Substitutions at the interface between an antibody Fv and the quinol monooxygenase YgiN

The target was the quinol monooxygenase YgiN from Pseudomonadota, or possibly one domain of it. The site comprised a helical stretch and a neighbouring strand, where hydrophobic side chains lay among several acidic ones.

Target sequence: MTIPLVAIFVAKPGAEEKLETLFRGAIATTLKEEGCISYQLNRDLDQPRRFVWTEEWESRELLDKHIAAPHITALLTEIPDLVESAEVIPLGKIDGGAA

Starting Fv, with heavy (HC) and light (LC) chains: VH: QITLKESGPTLVKPTQTLTLTCTFSGFSHNYYFELISWIRQPPGKALEWLALIFPYGNTKNNPSLKSRLTVTKDTSKNQVVLTMTNMDPVDTATYYCARISLLTRKMYWGQGTLVTVSS VL: DIQMTQSPSSLSTSVGDRVTITCRASQGIKRSLAWYQQKPGKAPKLLIYEISKLESGVASRFSGSGSGTDFTFTISSLQPEDVATYFCQQQKGLTLTFGQGTKLEIK

Folding the sequences together gives this model.
Amino acid sequence: MTIPLVAIFVAKPGAEEKLETLFRGAIATTLKEEGCISYQLNRDLDQPRRFVWTEEWESRELLDKHIAAPHITALLTEIPDLVESAEVIPLGKIDGGAA
Amino acid sequence: QITLKESGPTLVKPTQTLTLTCTFSGFSHNYYFELISWIRQPPGKALEWLALIFPYGNTKNNPSLKSRLTVTKDTSKNQVVLTMTNMDPVDTATYYCARISLLTRKMYWGQGTLVTVSS
Amino acid sequence: DIQMTQSPSSLSTSVGDRVTITCRASQGIKRSLAWYQQKPGKAPKLLIYEISKLESGVASRFSGSGSGTDFTFTISSLQPEDVATYFCQQQKGLTLTFGQGTKLEIK
């Protein structure tokens, strides 16, 4: 069963552009990783400092390998200066979705 | 409440390998952003950072001790293990584990364990 | 490696006095500066994080300020229970260094 994931980041005031630039830098490498089904960066339409990742991974093992990847670890060292709050939510599918 | 507890031997002989375990509880839903770090304090001296470990096993070690230190994590047991080789009397210190939030940079410290290195 | 130079190394003053302790970083550390209190035989207790933010449950007589490389810790009115050693700590790039400590005593 594939693993959907939502990751929510709220930028510190004034850090929105720097955070988006940082996040964009992770996309190409992540899309090439084994097990990456989707890796989408989104901005909350009503909360301009909130960014939401919507992701899907082939397995929990491959998701965990992604989180430990060098480009993600490097990104995590930048987070304290740019991010006010964050939450990473791995999910299990219940029902719905298009075939 | 976040808690951490160090465990392991309190006396080791010179040249022996020290193994310390940090057991933590009070799990945060933001554990992806929680680091565990080892710090020591020789009696009457300043604190010295030893190493840290990221949630999924990546580590950073103090360069001055790099070849002597190994840090591993067992997430199923909420444990982090420090191994330090070739112990010497100058390594006598209180050893702490600490939890660092990547989001706030706050540290929460264990009670510490005194390790004495003598023959 | 970022070095933290803390002063003074010791200080003896009276109850009710204002206490000032300084730390200087060898290079800029942004907001990654904290202050700790340590009593004999105890682990360090966090007082202030991100330069000036007071930890929950910490008395309001403790404060911090500064920017860049120069940081100040203040006790507005010294109390008997404040006898301890105080440390600054930085964690830019998640490499940690600590000031050597200031031993605070009441004369």
């Amino acid at each position: 069963m594939t693993i959907p994931l939502v990751a929510i980041f709220v930028a510190k005031p004034g850090a929105e552009e720097k955070l988006e630039t940082l996040f964009r830098g992770a996309i190409a490498t992540t899309l090439k990783e084994e097990g990456c089904i989707s890796y989408q960066l989104n901005r909350d339409l009503d909360q301009p400092r909130r960014f939401v990742w919507t992701e899907e991974w082939e397995s929990r093992e491959l998701l965990d390998k992604h989180i430990a990847a060098p480009h993600i670890t490097a990104l995590l060292t930048e987070i304290p200066d740019l991010v006010e709050s964050a939450e990473v939510i791995p999910l299990g599918k219940i029902d719905g979705g298009a075939a | 409440q976040i808690t951490l507890k160090e465990s392991g031997p309190t006396l080791v002989k010179p040249t022996q390998t020290l193994t310390l375990t940090c057991t933590f509880s009070g799990f945060s839903h933001n554990y992806y952003f929680e680091l565990i770090s080892w710090i020591r304090q020789p009696p009457g001296k300043a604190l010295e950072w030893l190493a840290l470990i990221f949630p999924y096993g990546n580590t950073k070690n103090n360069p001055s001790l790099k070849s002597r230190l190994t840090v591993t994590k067992d997430t199923s047991k909420n444990q982090v293990v420090l191994t330090m080789t070739n112990m010497d009397p100058v390594d006598t210190a209180t050893y702490y584990c600490a939890r660092i939030s990547l989001l706030t940079r706050k540290m929460y410290w264990g009670q510490g364990t005194l390790v004495t290195v003598s023959s | 490696d970022i070095q933290m130079t803390q002063s003074p190394s010791s200080l003896s003053t009276s109850v009710g006095d204002r206490v000032t302790i300084t730390c200087r970083a060898s290079q800029g550390i942004k907001r990654s500066l904290a202050w700790y209190q340590q009593k004999p035989g105890k682990a360090p207790k966090l007082l202030i994080y991100e330069i000036s933010k007071l930890e929950s449950g910490v008395a309001s007589r403790f404060s911090g300020s500064g920017s860049g490389t120069d940081f100040t810790f203040t006790i507005s009115s010294l109390q008997p229970e404040d006898v301890a050693t105080y440390f600054c700590q930085q964690q830019k790039g998640l490499t940690l260094t600590f000031g050597q400590g200031t031993k605070l005593e009441i004369k």

Numbering ran sequentially along each chain, and residues without a chain label belong to the target. All structures and effects on binding were computed rather than measured, and may be mistaken.

In the starting model, HC Y31 and HC Y32 hydrogen-bonded to R60, while HC Y32 and HC F33 covered hydrophobic surface around V88. HC N58 bonded to T73 and the A68 backbone, and HC R105 and LC K30 formed salt bridges with D81. Each design was made from, and compared with, the best so far, termed the reference.

1. The first design combined Y to F at HC position 56 in CDR-H2 with L to E at 102 and L to F at 103 in CDR-H3. Predicted binding was greatly reduced. Originally, HC Y56 had rested against D64 and I67, HC L103 had met A86, and HC L102 had grazed L76 and P80. The variant could not be placed reliably. A charge beside hydrophobic residues may have been costly, but no single substitution could be blamed.

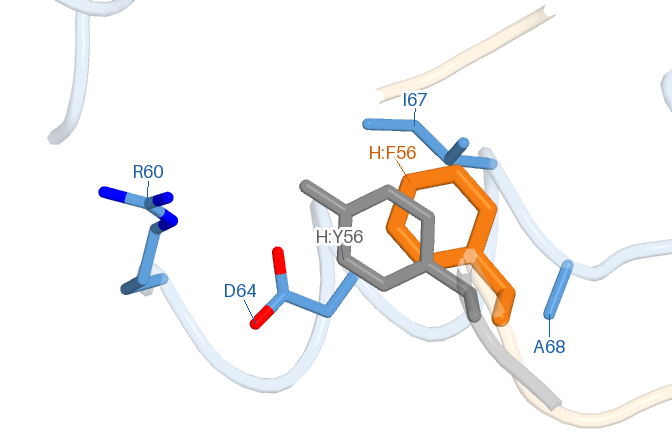
Y to F at HC position 56, overlaid on the earlier pose, with the old side chain gray, the new one orange and target residues R60, D64, I67 and A68 blue. The close-ups each come from a single predicted structure, whose polar contacts are dashed; the discussion ignores those that don't recur across predictions.

2. Substituting Y to A at HC position 56 improved predicted binding, and this design became the reference. The alanine lay against A68 instead of D64 and I67. Elsewhere, HC R105 gained a hydrogen bond to the P80 backbone, although it approached the similarly charged K12, and HC H29 left E87. A small side chain may have let CDR-H2 settle more easily against the helix.

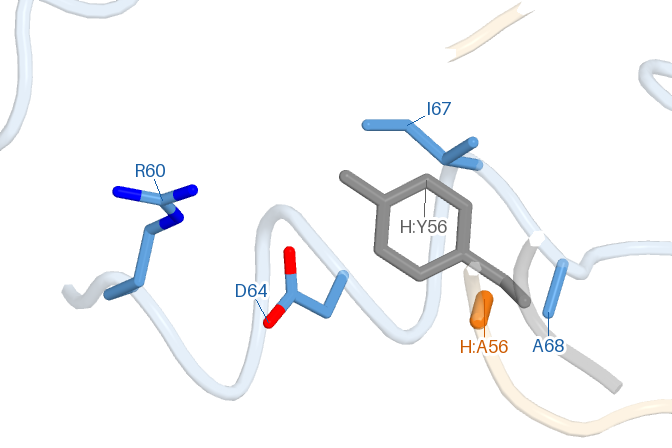
Y to A at HC position 56, with target residues R60, D64, I67 and A68.

3. With R to S at LC position 31, in CDR-L1, predicted binding was essentially unchanged. The arginine had made no lasting contact, and the serine only brushed D81. HC H29 returned to E87, while HC R105 lost its bond to the P80 backbone. The reference was retained.

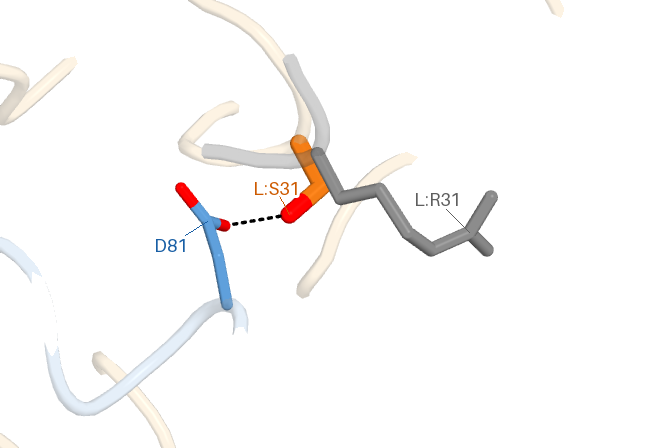
R to S at LC position 31, with target residue D81.

4. The next design joined K to E at HC position 60, L to I at HC position 102 and K to R at LC position 30. Predicted affinity rose, and all three were carried forward. HC position 60 had no stable contact before or after, and HC I102 stayed against L76. LC R30 formed salt bridges with both E78 and D81, whereas lysine had reached only D81. HC R105 also lost its proximity to K12 and its P80 backbone bond. Arginine's broad charged group plausibly suited the acidic pair, but its contribution was not isolated.

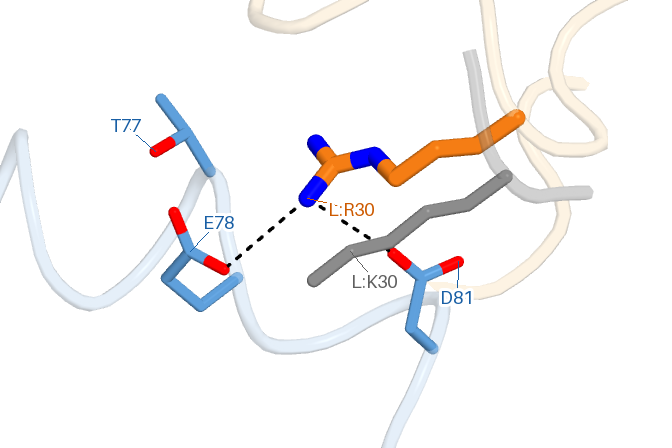
K to R at LC position 30, with target residues T77, E78 and D81.

5. R to S at LC position 31, repeated on the new reference, left predicted binding about the same and was not kept. Unlike the unengaged arginine, serine hydrogen-bonded to D81, but such a bond may offer little over one to water.

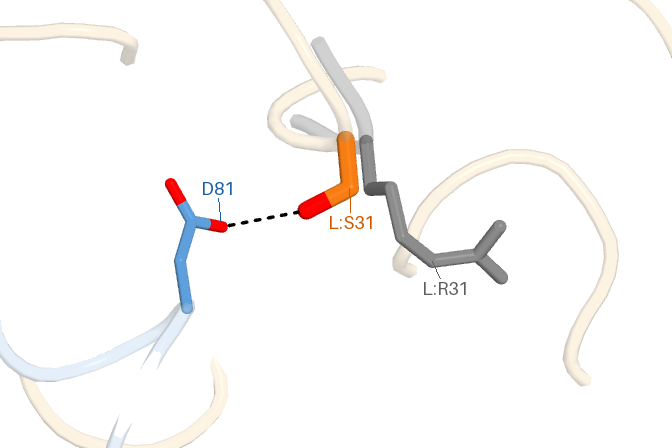
R to S at LC position 31, beside target residue D81.

6. Three HC substitutions came together: Y to W at position 32, I to S at 102 and R to S at 105. Predicted affinity fell sharply, and no dependable pose emerged. In the reference, HC Y32 had bonded to R60 and nestled against I67, V88 and P90, HC I102 had covered L76, and HC R105 had engaged P80 and D81. Crowding by tryptophan, lost hydrophobic contact or the missing salt bridge could each have contributed.

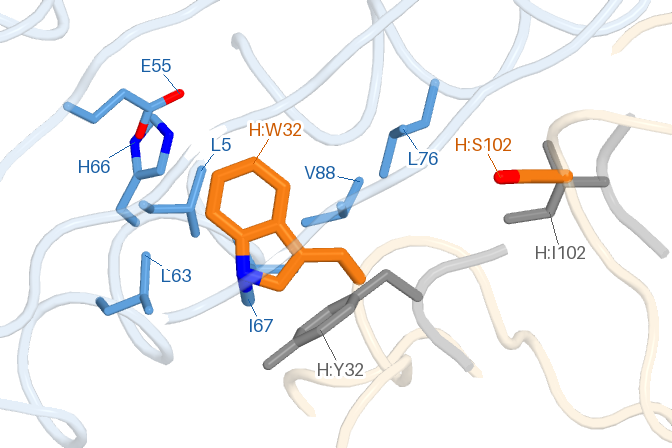
Y to W at HC position 32 and I to S at HC position 102, with target residues including L63, I67, L76 and V88.

7. Predicted binding was improved by P to Y at HC position 55, which entered the reference. Proline had made no persistent contact, and tyrosine only skimmed R60. The gains appeared in neighbouring CDR-H1, as hydrogen bonds from HC N30 to the A86 backbone, HC Y31 to R60 and HC Y32 to D64. The benefit was therefore probably indirect, perhaps a loop adjustment that proline had prevented.

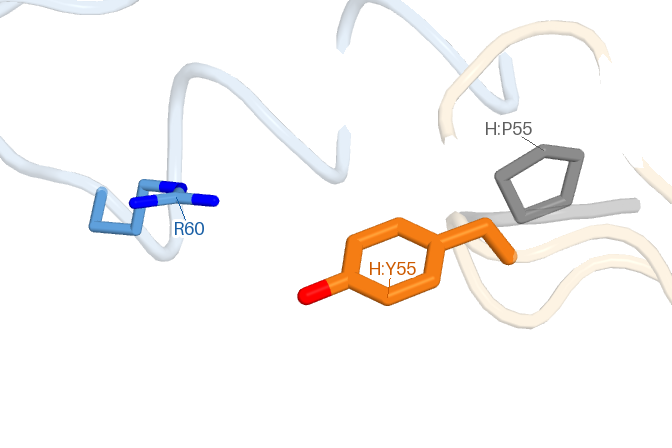
P to Y at HC position 55, with target residue R60.

8. L to I at HC position 103 reduced predicted binding and was discarded. Both side chains contacted A86. LC E50 gained a salt bridge with K12, while HC Y32 lost its packing against D64. These mixed changes did not clearly explain the decline.

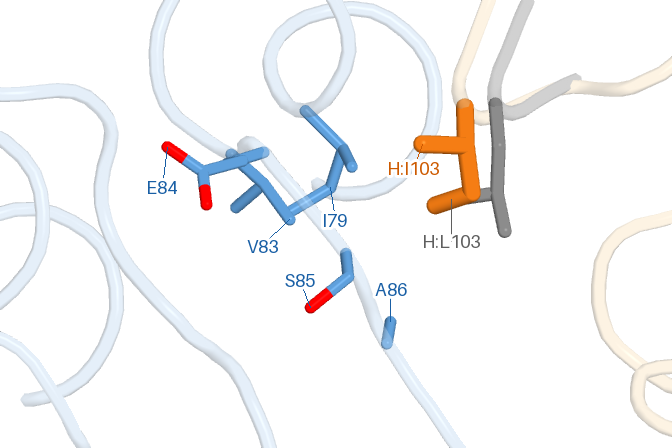
L to I at HC position 103, with target residues I79, V83, E84, S85 and A86.

9. After N to V at HC position 30, predicted affinity fell, and the reference stood. Asparagine had bonded to the A86 backbone and leaned on E87, whereas valine, whose side chain cannot hydrogen-bond, held neither. HC H29 also lost E87, and HC Y31 its bond to R60, suggesting that asparagine helped to anchor the whole loop.

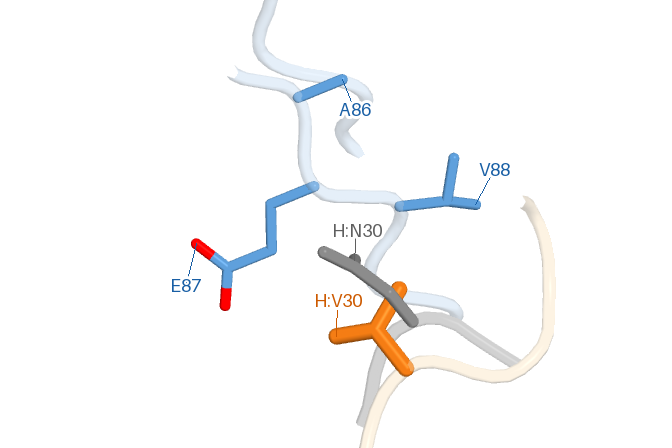
N to V at HC position 30, with target residues A86, E87 and V88.

10. This design carried H to R at HC position 29, F to S at HC position 54 and R to F at LC position 30. Predicted binding was largely unchanged, and none was adopted. HC R29 met I89 instead of E87, HC S54 lost touch with T73, and LC F30 lay against D81 without a salt bridge. New backbone hydrogen bonds, from HC N30 to V88 and HC N58 to A68, may have offset the losses.

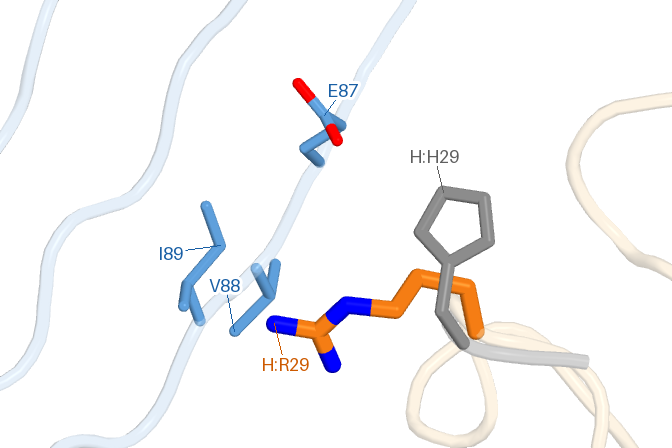
H to R at HC position 29, with target residues E87, V88 and I89.

11. F to L at HC position 33 raised predicted affinity, giving a new reference. Phenylalanine had spanned F9, L76, A86, E87 and V88, while leucine kept only A86 and V88. However, HC N30 gained a bond to the V88 backbone, HC A56 reached D64, and HC L103 exchanged A86 for V83. The smaller hydrophobic residue may have allowed the surrounding loops a closer fit.

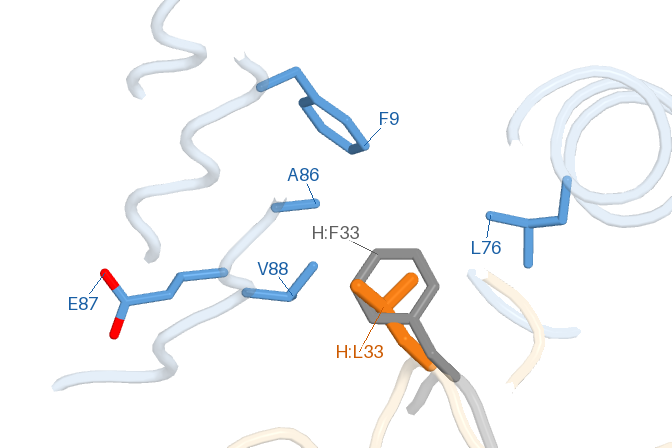
F to L at HC position 33, with target residues F9, L76, A86, E87 and V88.

12. When L to I at HC position 103 was tried again, predicted binding hardly changed, and leucine remained. Isoleucine touched V83 and A86 rather than V83 and S85, and HC Y32 gained contact with L63. The earlier penalty thus seemed to depend on the surrounding interface.

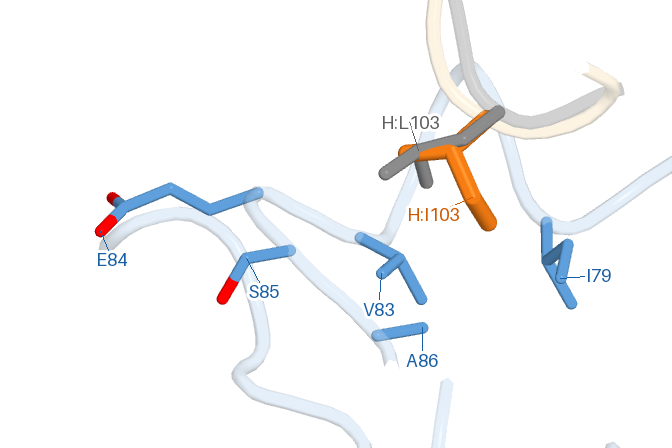
L to I at HC position 103, beside target residues I79, V83, E84, S85 and A86.

13. N to I at HC position 58 greatly reduced predicted binding and was rejected. Isoleucine still met A68 but could not preserve the hydrogen bond to T73. LC L94 also lost T77, and LC K53 came near the positive K12. The bond to T73 may therefore have helped to orient the entire Fv.

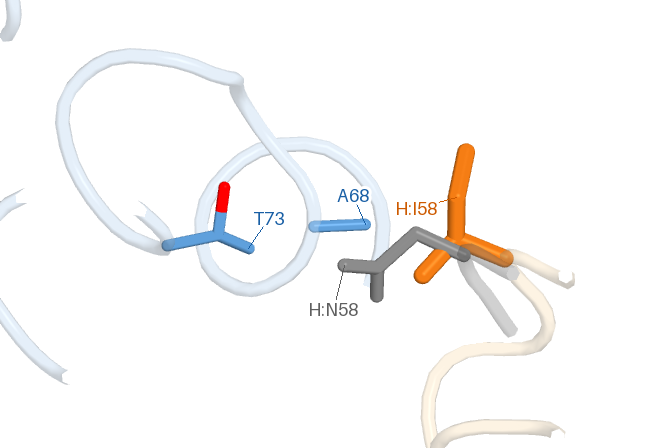
N to I at HC position 58, with target residues A68 and T73.

14. Y to H at HC position 55 made no appreciable difference to predicted binding, so tyrosine stayed. Either ring made only glancing contact with R60, consistent with the earlier gain owing little to tyrosine in particular.

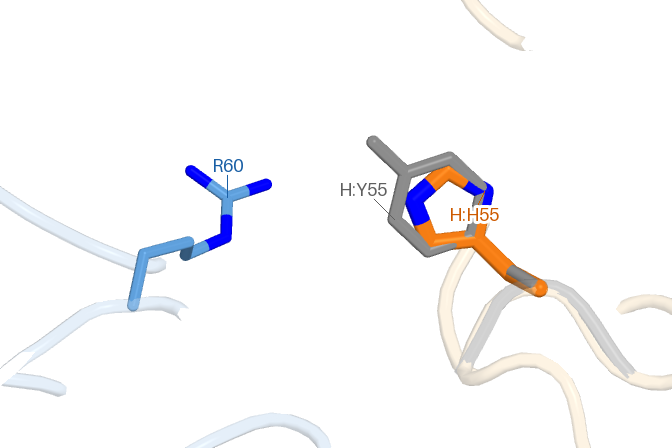
Y to H at HC position 55, with target residue R60.

15. With R to S at LC position 30, predicted affinity held roughly level, and arginine was retained. A hydrogen bond to D81 replaced the salt bridges with E78 and D81. Those bridges appeared dispensable here, which cautioned against crediting them for the gain in design 4.

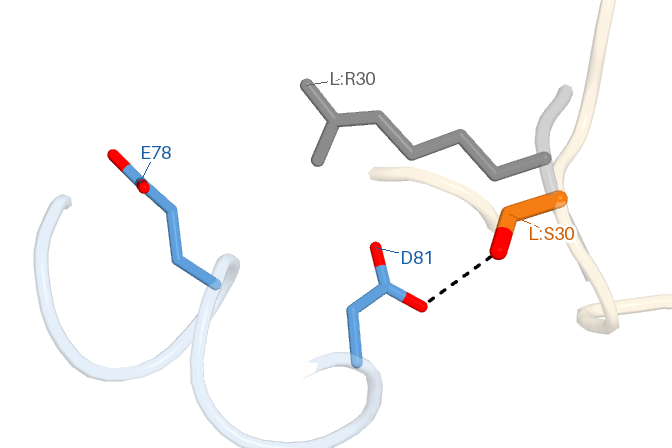
R to S at LC position 30, with target residues E78 and D81.

Design 11 was the best overall, with a confidently modelled interface and predicted binding far better than at the start. Its new residues were HC L33, HC Y55, HC A56, HC E60, HC I102 and LC R30.

Final sequence: VH: QITLKESGPTLVKPTQTLTLTCTFSGFSHNYYLELISWIRQPPGKALEWLALIFYAGNTENNPSLKSRLTVTKDTSKNQVVLTMTNMDPVDTATYYCARISILTRKMYWGQGTLVTVSS VL: DIQMTQSPSSLSTSVGDRVTITCRASQGIRRSLAWYQQKPGKAPKLLIYEISKLESGVASRFSGSGSGTDFTFTISSLQPEDVATYFCQQQKGLTLTFGQGTKLEIK

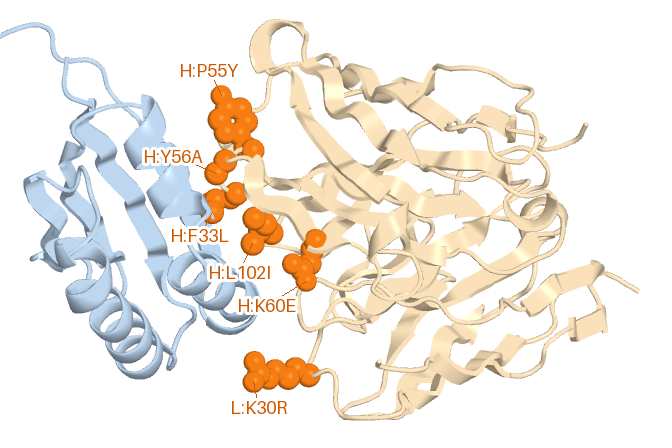
The final complex, with the target pale blue, the binder pale orange and side chains differing from the start as orange spheres.

Taken together, the predictions favored hydrogen-bonding anchors around a hydrophobic centre. The best-supported anchors were HC N30, against the backbone of A86 and V88, and HC N58, against T73. HC Y32 bonded to R60 and D64 while covering I67, V88 and P90, although it was never varied alone. The models preferred leucine to phenylalanine at HC 33, alanine to tyrosine at HC 56, and tyrosine or histidine to proline at HC 55. The favored design also kept aliphatic residues at HC 102 and 103, facing L76 and V83, and arginine at HC 105, facing D81, whereas LC 30 and 31 tolerated serine. The predictions argued against hydrophobic replacements for either asparagine, and against the combined substitutions that included a charged or polar residue at HC 102.